Student: The starting design is an antibody Fv aimed at a rhodanese domain-containing protein from Pseudomonadota.

Starting design: VH: EVQLVESGGGLVQPGGSLRLSCAASGYTVSDYGIHWVRQAPGKGLEWVGYNYLYFGYSNYNEKFKGRFTISSDKSKNTAYLQMNSLRAEDTAVYYCSRDEDSIPFPYWGQGTLVTVSS VL: DIQMTQSPSSLSASVGDRVTITCRASQAIGNVIAWYQQKPGKAPKLLIYSLSNLYTGVPSRFSGSGSGTDFTLTISSLQPEDFATYYCQETSGYSITFGQGTKVEIK

Target: MPESISVAELNALLATRTALLLDVRRAQAFAESPTIIPGALRRAPEHVADWAAELPRQQPMVVYCVHGHEVSQGVAAQLAELGLPVRFLAGGIAQWQAEGGVTVSPTD

This is the structural model for those sequences.
Amino acid sequence: MPESISVAELNALLATRTALLLDVRRAQAFAESPTIIPGALRRAPEHVADWAAELPRQQPMVVYCVHGHEVSQGVAAQLAELGLPVRFLAGGIAQWQAEGGVTVSPTD
Amino acid sequence: EVQLVESGGGLVQPGGSLRLSCAASGYTVSDYGIHWVRQAPGKGLEWVGYNYLYFGYSNYNEKFKGRFTISSDKSKNTAYLQMNSLRAEDTAVYYCSRDEDSIPFPYWGQGTLVTVSS
Amino acid sequence: DIQMTQSPSSLSASVGDRVTITCRASQAIGNVIAWYQQKPGKAPKLLIYSLSNLYTGVPSRFSGSGSGTDFTLTISSLQPEDFATYYCQETSGYSITFGQGTKVEIK
Repeated sequence: MPESISVAELNALLATRTALLLDVRRAQAFAESPTIIPGALRRAPEHVADWAAELPRQQPMVVYCVHGHEVSQGVAAQLAELGLPVRFLAGGIAQWQAEGGVTVSPTD
Repeated sequence: EVQLVESGGGLVQPGGSLRLSCAASGYTVSDYGIHWVRQAPGKGLEWVGYNYLYFGYSNYNEKFKGRFTISSDKSKNTAYLQMNSLRAEDTAVYYCSRDEDSIPFPYWGQGTLVTVSS
Repeated sequence: DIQMTQSPSSLSASVGDRVTITCRASQAIGNVIAWYQQKPGKAPKLLIYSLSNLYTGVPSRFSGSGSGTDFTLTISSLQPEDFATYYCQETSGYSITFGQGTKVEIK
């Protein structure tokens, strides 16, 4: 079972500037709400096998989707199978926003 | 057109096992998480868990871990709910449903009744 | 897990009435709430997702609102086909949680 991270824990982790943050929402879900958690990189979840090979092996990473359910859990499970230090955001970007987290346009 | 059809419900004795099927059409079962939700007679809806075959991953409501297993077979385009060590309180209509990220459960089957009784 | 408490458990109303159903989450959740309608012997039907978005084919008399822990489904002018049981649902945790349901009956 992939490990989760709470919004509070993610805020603390992001303040260290040591973690990679990946937005793995499906394209339709992203298009419906096209802001990201600051510093996130977009990565298509259905292509995880392709882009996973390009990830740094030792850098802690967090993946998130809309709600922290099957998409981010599935991506995290695949990355963990490859030995990557990954967690998924519990409640996804929706919980991040509910707890007052800032989102930005991807071009910022 | 997406359709989900449950089958395999019936009468089973306490302690018994039963496997439910959810036949999917209109899409490939491996491309989305397949969820099971149950409803005891006169009661509300209760999430059981999901399987997402593409990622090879499942997650369950803690209440059912160890007794219930959700799996999928891409070649038959079908998901399954394996229920073991059944109890009277597991009597319910069991639905399968498909989630879509920001749109939770737009697709439901018709349900299949499981009755656990002596 | 998050608990979702609906109120009321049931209500009686007449055609044309404004009906309000409330869900309270045990902790703050985002806009990850959905509402379903269910008639006896049928599967639930999605009405509203992501707090306030109407699902395809759902009449505009249905609306959703709220924030934090308190969420509301409103039917602005009740129609005969609206007598049903309504459920809220959240997905902000590891689990998916439904409210216990609100039955809307004809007065």

Numbering runs sequentially along each chain. Antibody residues carry HC or LC, for heavy or light chain, and unmarked residues are the target's. How does the design sit?

Tutor: HC Tyr50, HC Tyr52, HC Phe55 and HC Tyr57 line the target's helix from Glu70 to Gln78, and HC His35 hydrogen-bonds to Glu70. The third heavy-chain loop reaches Arg26, Glu32 and Val66, while LC Tyr94 lies against Met1, Ser4 and Phe88. These structures, and every verdict on whether binding rises, falls or holds, are computed rather than measured.

Student: What happens to predicted affinity with HC p.Tyr52Val + LC p.Ser95Asp?

Tutor: It holds about steady, so the starting design stays. HC Val52 gives up tyrosine's hydrogen bond to Arg26 and its packing on Val71, but still touches Glu70. A new backbone hydrogen bond from HC Gly33 to Glu70 may compensate. LC position 95 loses only a faint contact with His69.

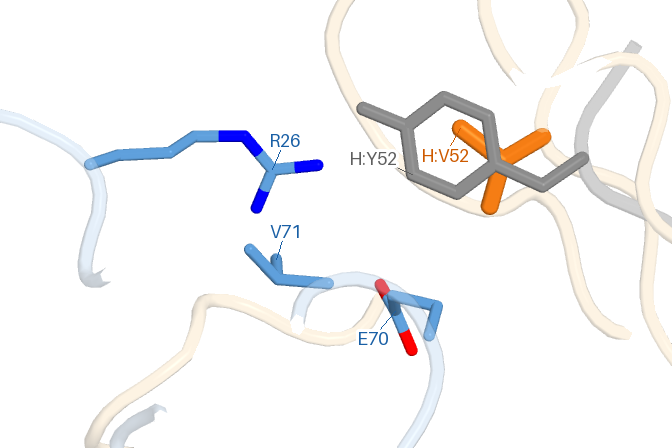
HC p.Tyr52Val near Arg26, Glu70 and Val71, with the old side chain gray, the new one orange and target residues blue. Only one of the repeated predictions is pictured each time, with dashes for its possible hydrogen bonds; the discussion ignores those that don't recur across predictions.

Student: Is HC p.Tyr50Trp + LC p.Tyr94Ser predicted to bind more tightly?

Tutor: No, far less tightly, and the model finds no convincing placement for the antibody. Tryptophan lacks the hydroxyl HC Tyr50 offers Gln73, and serine lacks the ring LC Tyr94 lays against Met1 and Phe88. Either could be responsible.

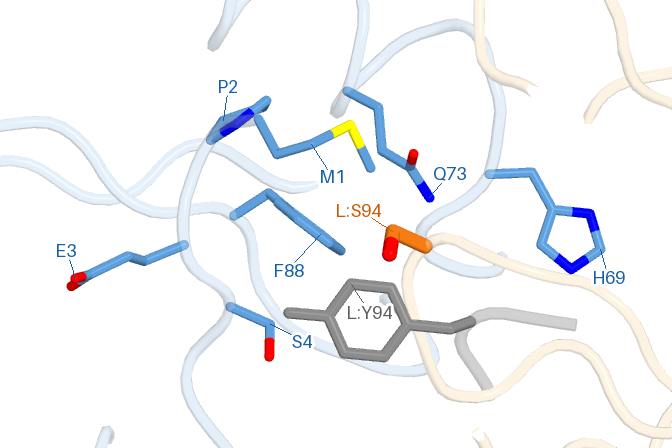
LC p.Tyr94Ser with Met1, Ser4 and Phe88.

Student: Does LC p.Asn31Leu make the binder less effective?

Tutor: No, it is predicted to be about equally effective, and is not kept. The asparagine has no consistent contact, and leucine just grazes Ala94 and Ala98, probably burying too little surface to matter.

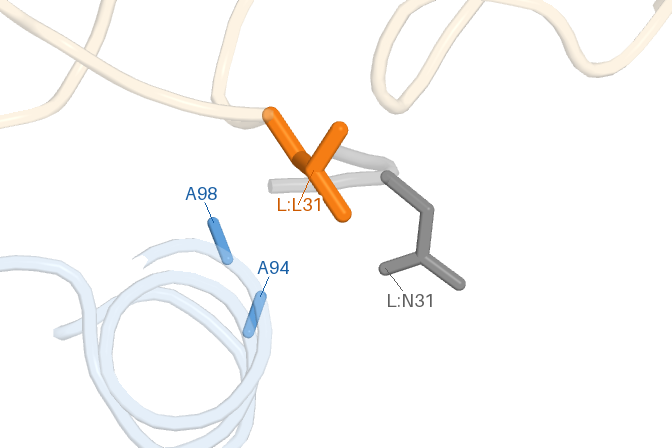
LC p.Asn31Leu beside Ala94 and Ala98.

Student: Does LC p.Gly93Ser retain less affinity?

Tutor: No, predicted affinity is much the same, so glycine stays. Glycine brushes His69; serine also brushes Gly68, Gln73 and Ala90, but forms nothing firm.

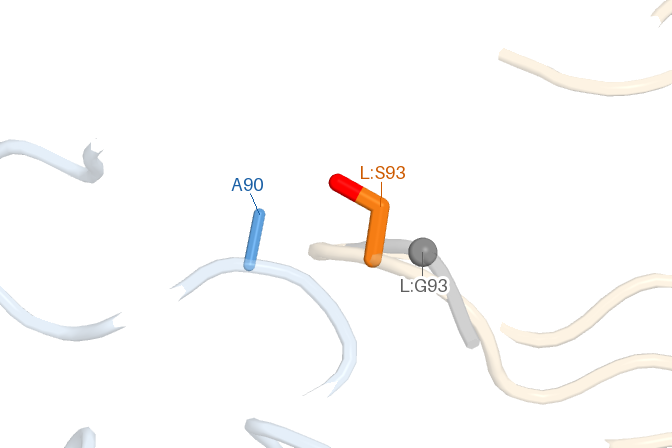
LC p.Gly93Ser near Ala90.

Student: If we swap in HC p.Glu100Asp + p.Ser102His, does the hold change?

Tutor: Yes, the modelled hold improves, making this the best design so far. HC His102 keeps serine's hydrogen bond to Glu32, and its ring packs against Ala29 and Glu32 as well as Val66. HC position 100 only skims Arg26, before and after. The added packing plausibly helps, though neither substitution is tried alone. The gain comes even though HC Asp101 loses its salt bridge to Arg26 as it picks up Val71.

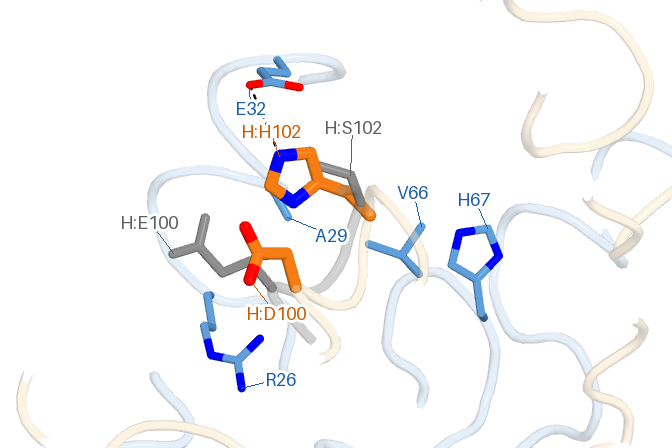
HC p.Glu100Asp + p.Ser102His with Arg26, Ala29, Glu32 and Val66.

Student: Would you expect HC p.Phe55Trp + LC p.Tyr94Phe to help engagement?

Tutor: No, it is expected to hinder it severely, leaving no reliable binding arrangement. HC Phe55 fills a largely nonpolar patch formed by Pro45, Val48, Gly74, Val75 and Gln78, where tryptophan may be too big. LC Tyr94, now resting on Phe88, also loses its hydroxyl, so the cause is uncertain.

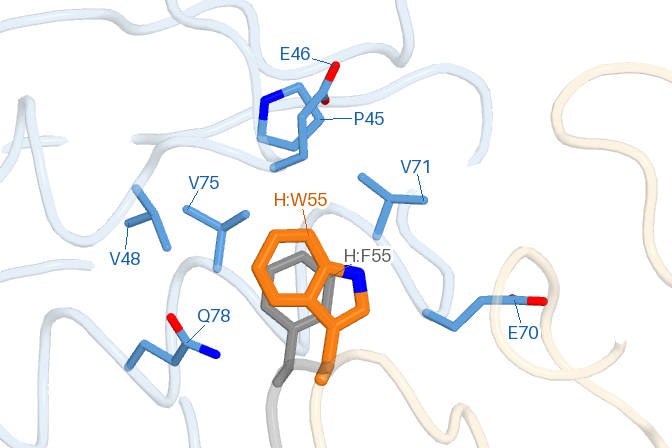
HC p.Phe55Trp among Pro45, Val48, Val75 and Gln78.

Student: Describe the change in predicted affinity with HC p.Tyr54Asn + LC p.Tyr94Arg.

Tutor: It falls. HC Tyr54 covers Glu46 and Val48 and hydrogen-bonds to the Glu46 backbone, whereas asparagine merely grazes Gln78. LC Arg94 leaves Phe88 and makes only glancing contacts. Both positions lose aromatic packing, which likely explains the drop.

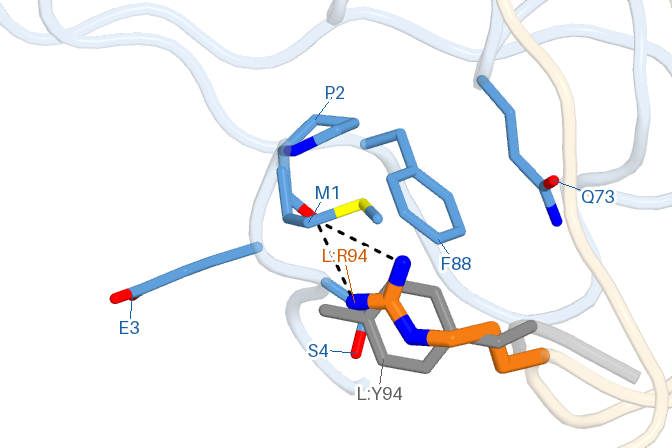
LC p.Tyr94Arg near Pro2, Ser4, Gln73 and Phe88.

Student: Does HC p.Phe55Glu bind more tightly than the best design so far?

Tutor: No, predicted binding is much weaker, with no trustworthy model of the complex. This single substitution replaces the ring against Pro45, Val48 and Val75 with a carboxylate. Burying a charge among nonpolar groups is costly, so this patch appears to need a hydrophobic partner.

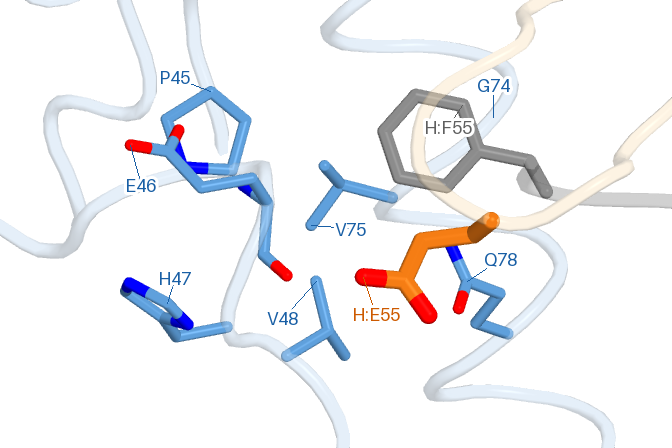
HC p.Phe55Glu with Pro45, Val48, Gly74, Val75 and Gln78.

Student: Does HC p.Tyr52Asn + LC p.Ile29Ser render the binder less effective?

Tutor: Yes, far less effective in the predictions. HC Asn52 hardly reaches Arg26 or Glu70, and HC Tyr50 loses its hydrogen bond to Gln73. Valine was tolerated at HC position 52, so lost nonpolar packing is a likelier cause than the missing Arg26 bond. LC Ile29 has only a faint contact with Gln95 to lose, but may support its own loop.

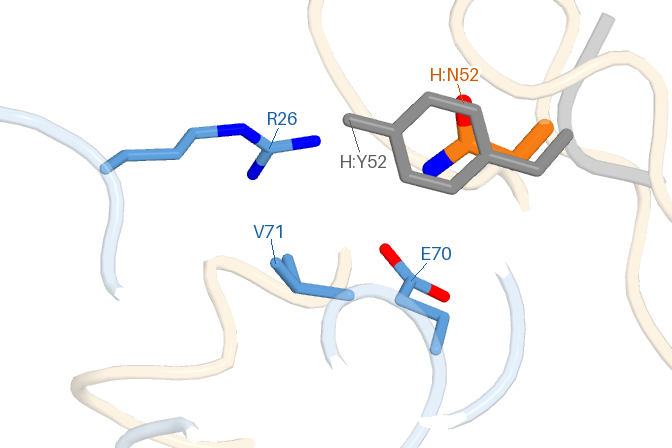
HC p.Tyr52Asn beside Arg26, Glu70 and Val71.

Student: Does LC p.Ile96Trp retain less affinity?

Tutor: Yes, it is predicted to retain less. Both side chains pack against His69, but the backbone hydrogen bond from HC Asp101 to His67 disappears. The bulky double ring may disturb the neighbouring heavy-chain loop.

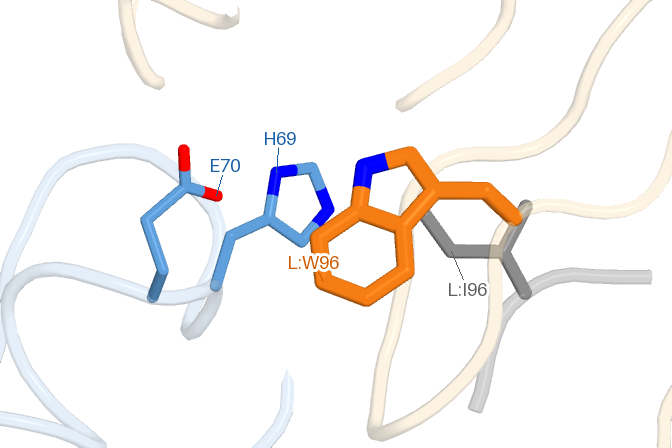
LC p.Ile96Trp next to His69 and Glu70.

Student: With HC p.Tyr32Asp, does the binder hold on any differently?

Tutor: Yes, its modelled grip weakens. The tyrosine packs against Arg26, and aspartate forms a salt bridge with it instead. An exposed ion pair competes with water and may be worth less than a ring lying against arginine. HC Asp101 again loses its backbone bond to His67.

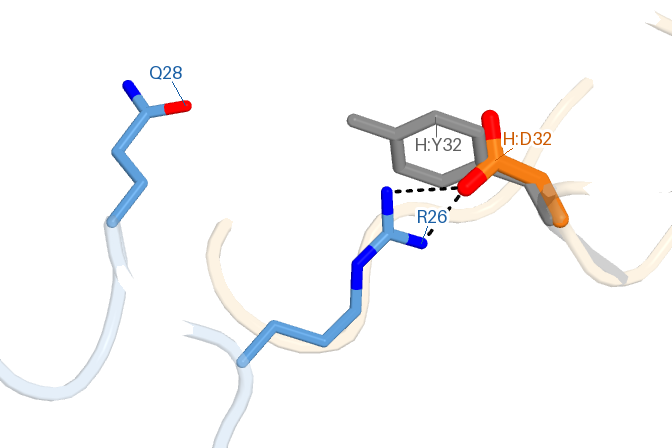
HC p.Tyr32Asp with Arg26 and Gln28.

Student: Should HC p.His35Lys help engagement?

Tutor: No, it is predicted to hinder it greatly. Histidine's hydrogen bond to Glu70 becomes a salt bridge, and other contacts appear too, so the contacts don't explain the loss. Perhaps a long, charged side chain is hard to bury at the base of this loop.

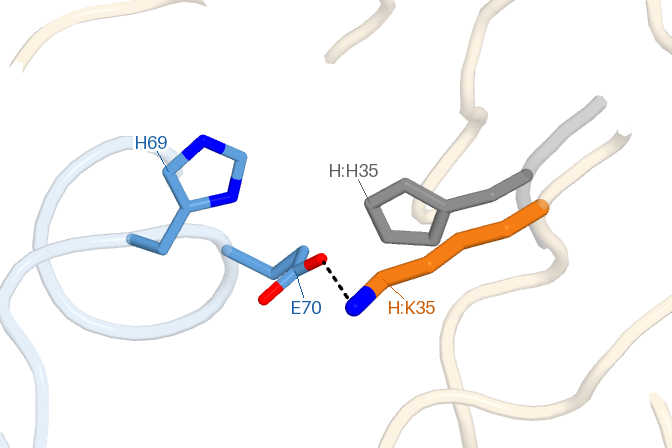
HC p.His35Lys beside His69 and Glu70.

Student: How does predicted affinity respond to HC p.Tyr50Asp + p.Tyr52Val?

Tutor: It falls sharply. HC Asp50 loses the packing on His69 and Glu70 and the hydrogen bond to Gln73, and puts a negative charge beside Glu70. HC Val52 again keeps only Glu70. That valine was tolerated in another pairing, so suspicion falls mainly on the aspartate.

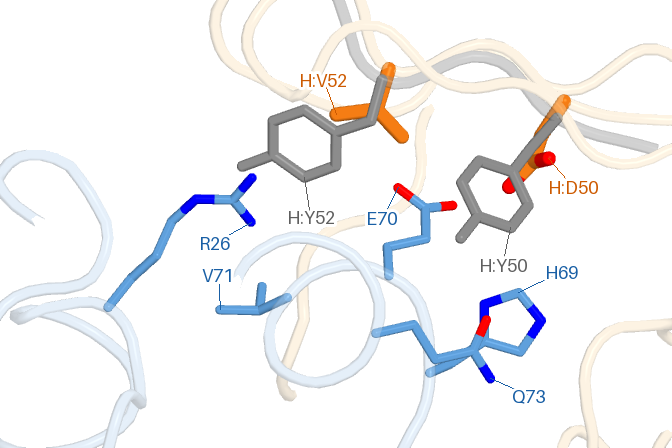
HC p.Tyr50Asp + p.Tyr52Val with Arg26, His69, Glu70 and Gln73.

Student: Does LC p.Asn31Ile + p.Gly93Pro bind more tightly?

Tutor: Yes, it is predicted to, and becomes the best design so far. Where asparagine only grazed Ala98, LC Ile31 packs against Ala94, Gln95 and Ala98, with a backbone hydrogen bond to Gln95. LC Pro93 keeps glycine's backbone bond to Gln73, adds packing on Ser4 and Phe88, and may stiffen the loop. Leucine and serine at these respective positions changed little, so shape probably matters, but the credit belongs to the pair.

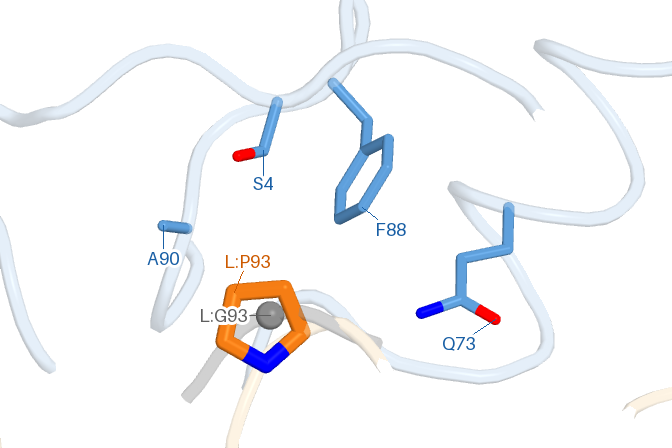
LC p.Gly93Pro with Ser4, Gln73, Phe88 and Ala90.

Student: Does LC p.Ile96Tyr make the binder less effective?

Tutor: No, it is predicted to be more effective, and is carried forward. Tyrosine only brushes His69, Glu70 and Gln73, where isoleucine packed against His69. However, HC Asp99 and HC Asp101 now pack against His69, and HC Asp99 hydrogen-bonds to it. The benefit seems indirect: this ring may settle the heavy-chain loop where the larger tryptophan disturbed it. That apparently outweighs losses such as the bond from HC His35 to Glu70.

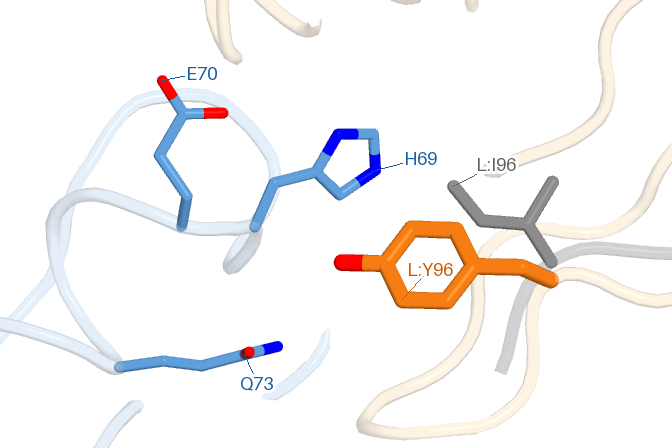
LC p.Ile96Tyr near His69, Glu70 and Gln73.

Student: Does HC p.Tyr54Leu + p.Phe55Leu retain less affinity?

Tutor: No, about the same by prediction, so the aromatic pair stays. HC Leu54 still packs on Glu46, though without the hydrogen bond. Both positions lose Val48, but HC Leu55 keeps Gly74 and Val75 and adds Val71. Hydrophobic bulk seems sufficient here, even without rings.

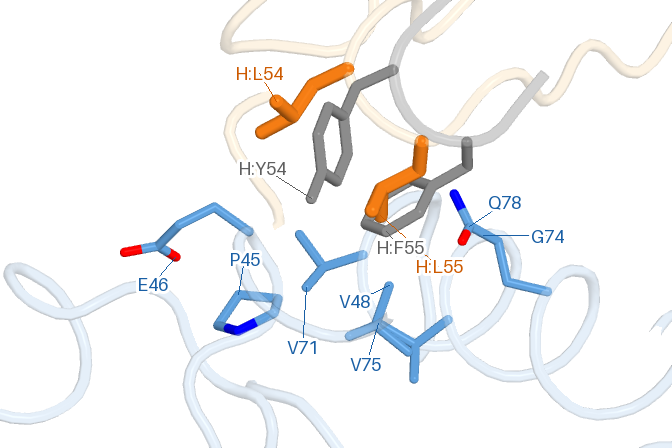
HC p.Tyr54Leu + p.Phe55Leu with Glu46, Val48, Val71, Gly74 and Val75.

Student: If we swap in HC p.Phe55Gln + p.Tyr57Gln, is the hold any different?

Tutor: Yes, the predicted hold is far weaker. HC Gln55 keeps Gln78 but abandons Val48, Gly74 and Val75, while HC Gln57 keeps Ala77 and loses Pro2. Both may contribute, and the result fits a dislike of polar side chains at HC position 55.

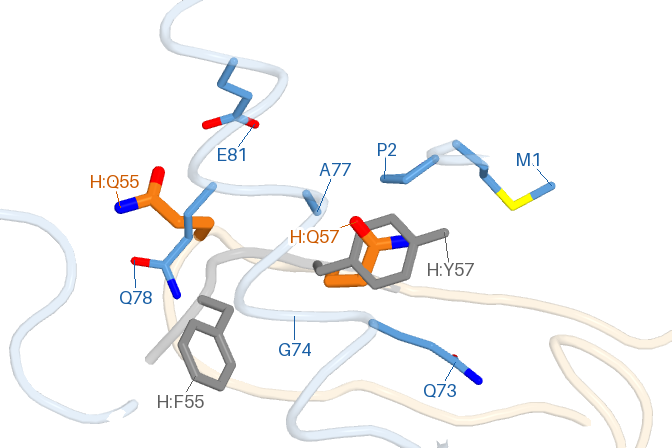
HC p.Phe55Gln + p.Tyr57Gln with Pro2, Gly74, Ala77 and Gln78.

Student: Would you expect HC p.Tyr57Trp + LC p.Gly30Leu to help?

Tutor: No, the prediction is weaker engagement. HC Trp57 adds Met1 and Gly74 to tyrosine's contacts with Pro2 and Ala77, and LC Leu30 packs against Ala90 and Gln95, where glycine only skimmed Gln95. HC Pro104 does lose His69, but the contacts otherwise leave the decline unexplained.

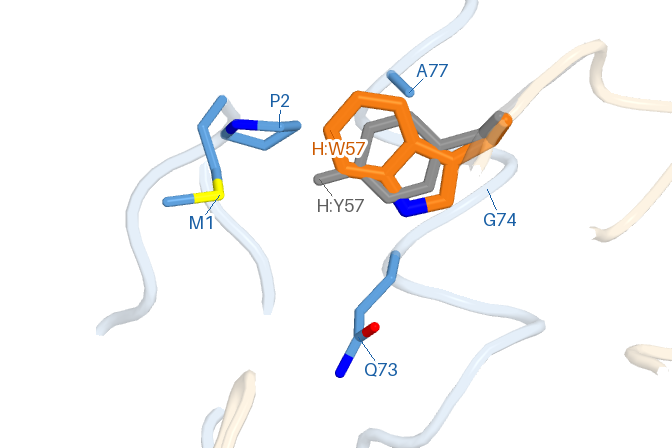
HC p.Tyr57Trp near Met1, Pro2, Gly74 and Ala77.

Student: Which design is best overall?

Tutor: The one with HC p.Glu100Asp + p.Ser102His and LC p.Asn31Ile + p.Gly93Pro + p.Ile96Tyr. Its predicted binding is far better than the starting design's, and its interface is modelled with confidence.

Final design: VH: EVQLVESGGGLVQPGGSLRLSCAASGYTVSDYGIHWVRQAPGKGLEWVGYNYLYFGYSNYNEKFKGRFTISSDKSKNTAYLQMNSLRAEDTAVYYCSRDDDHIPFPYWGQGTLVTVSS VL: DIQMTQSPSSLSASVGDRVTITCRASQAIGIVIAWYQQKPGKAPKLLIYSLSNLYTGVPSRFSGSGSGTDFTLTISSLQPEDFATYYCQETSPYSYTFGQGTKVEIK

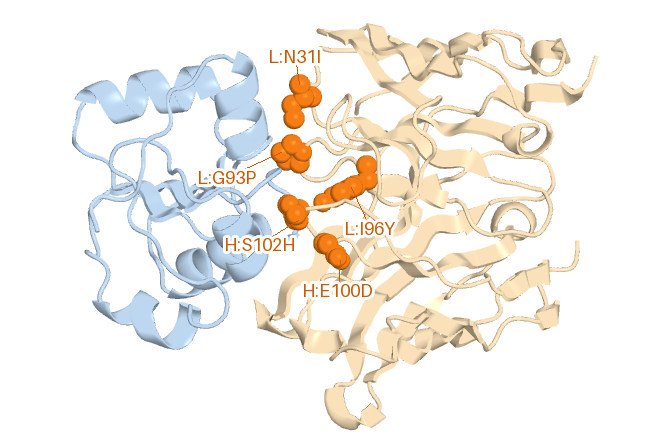
The whole final complex, with the target pale blue, the binder pale orange and side chains that differ from the start as orange spheres.

Student: What does this target want from a binder?

Tutor: The predictions favor hydrophobic cover along the Glu70 to Gln78 helix: phenylalanine or leucine at HC position 55, tyrosine or leucine at HC 54, tyrosine or perhaps valine at HC 52, and tyrosines at HC 50 and HC 57. They favor HC Tyr32 against Arg26 and HC His102, tried together with HC Asp100, beside Ala29 and Glu32. In the final model, HC Asp101 hydrogen-bonds to the backbone from Val66 to His69, with HC Asp99 also bonding to His69.

On the light chain, they favor LC Ile31 against Ala94 to Ala98, LC Pro93 and LC Tyr94 around Phe88, and LC Tyr96 near His69. They disfavor polar or charged residues at HC 55, an acid at HC 50 beside Glu70, and salt bridges from HC Asp32 or HC Lys35. Every design that adds a tryptophan is also predicted to bind worse, so fit appears to count for more than size.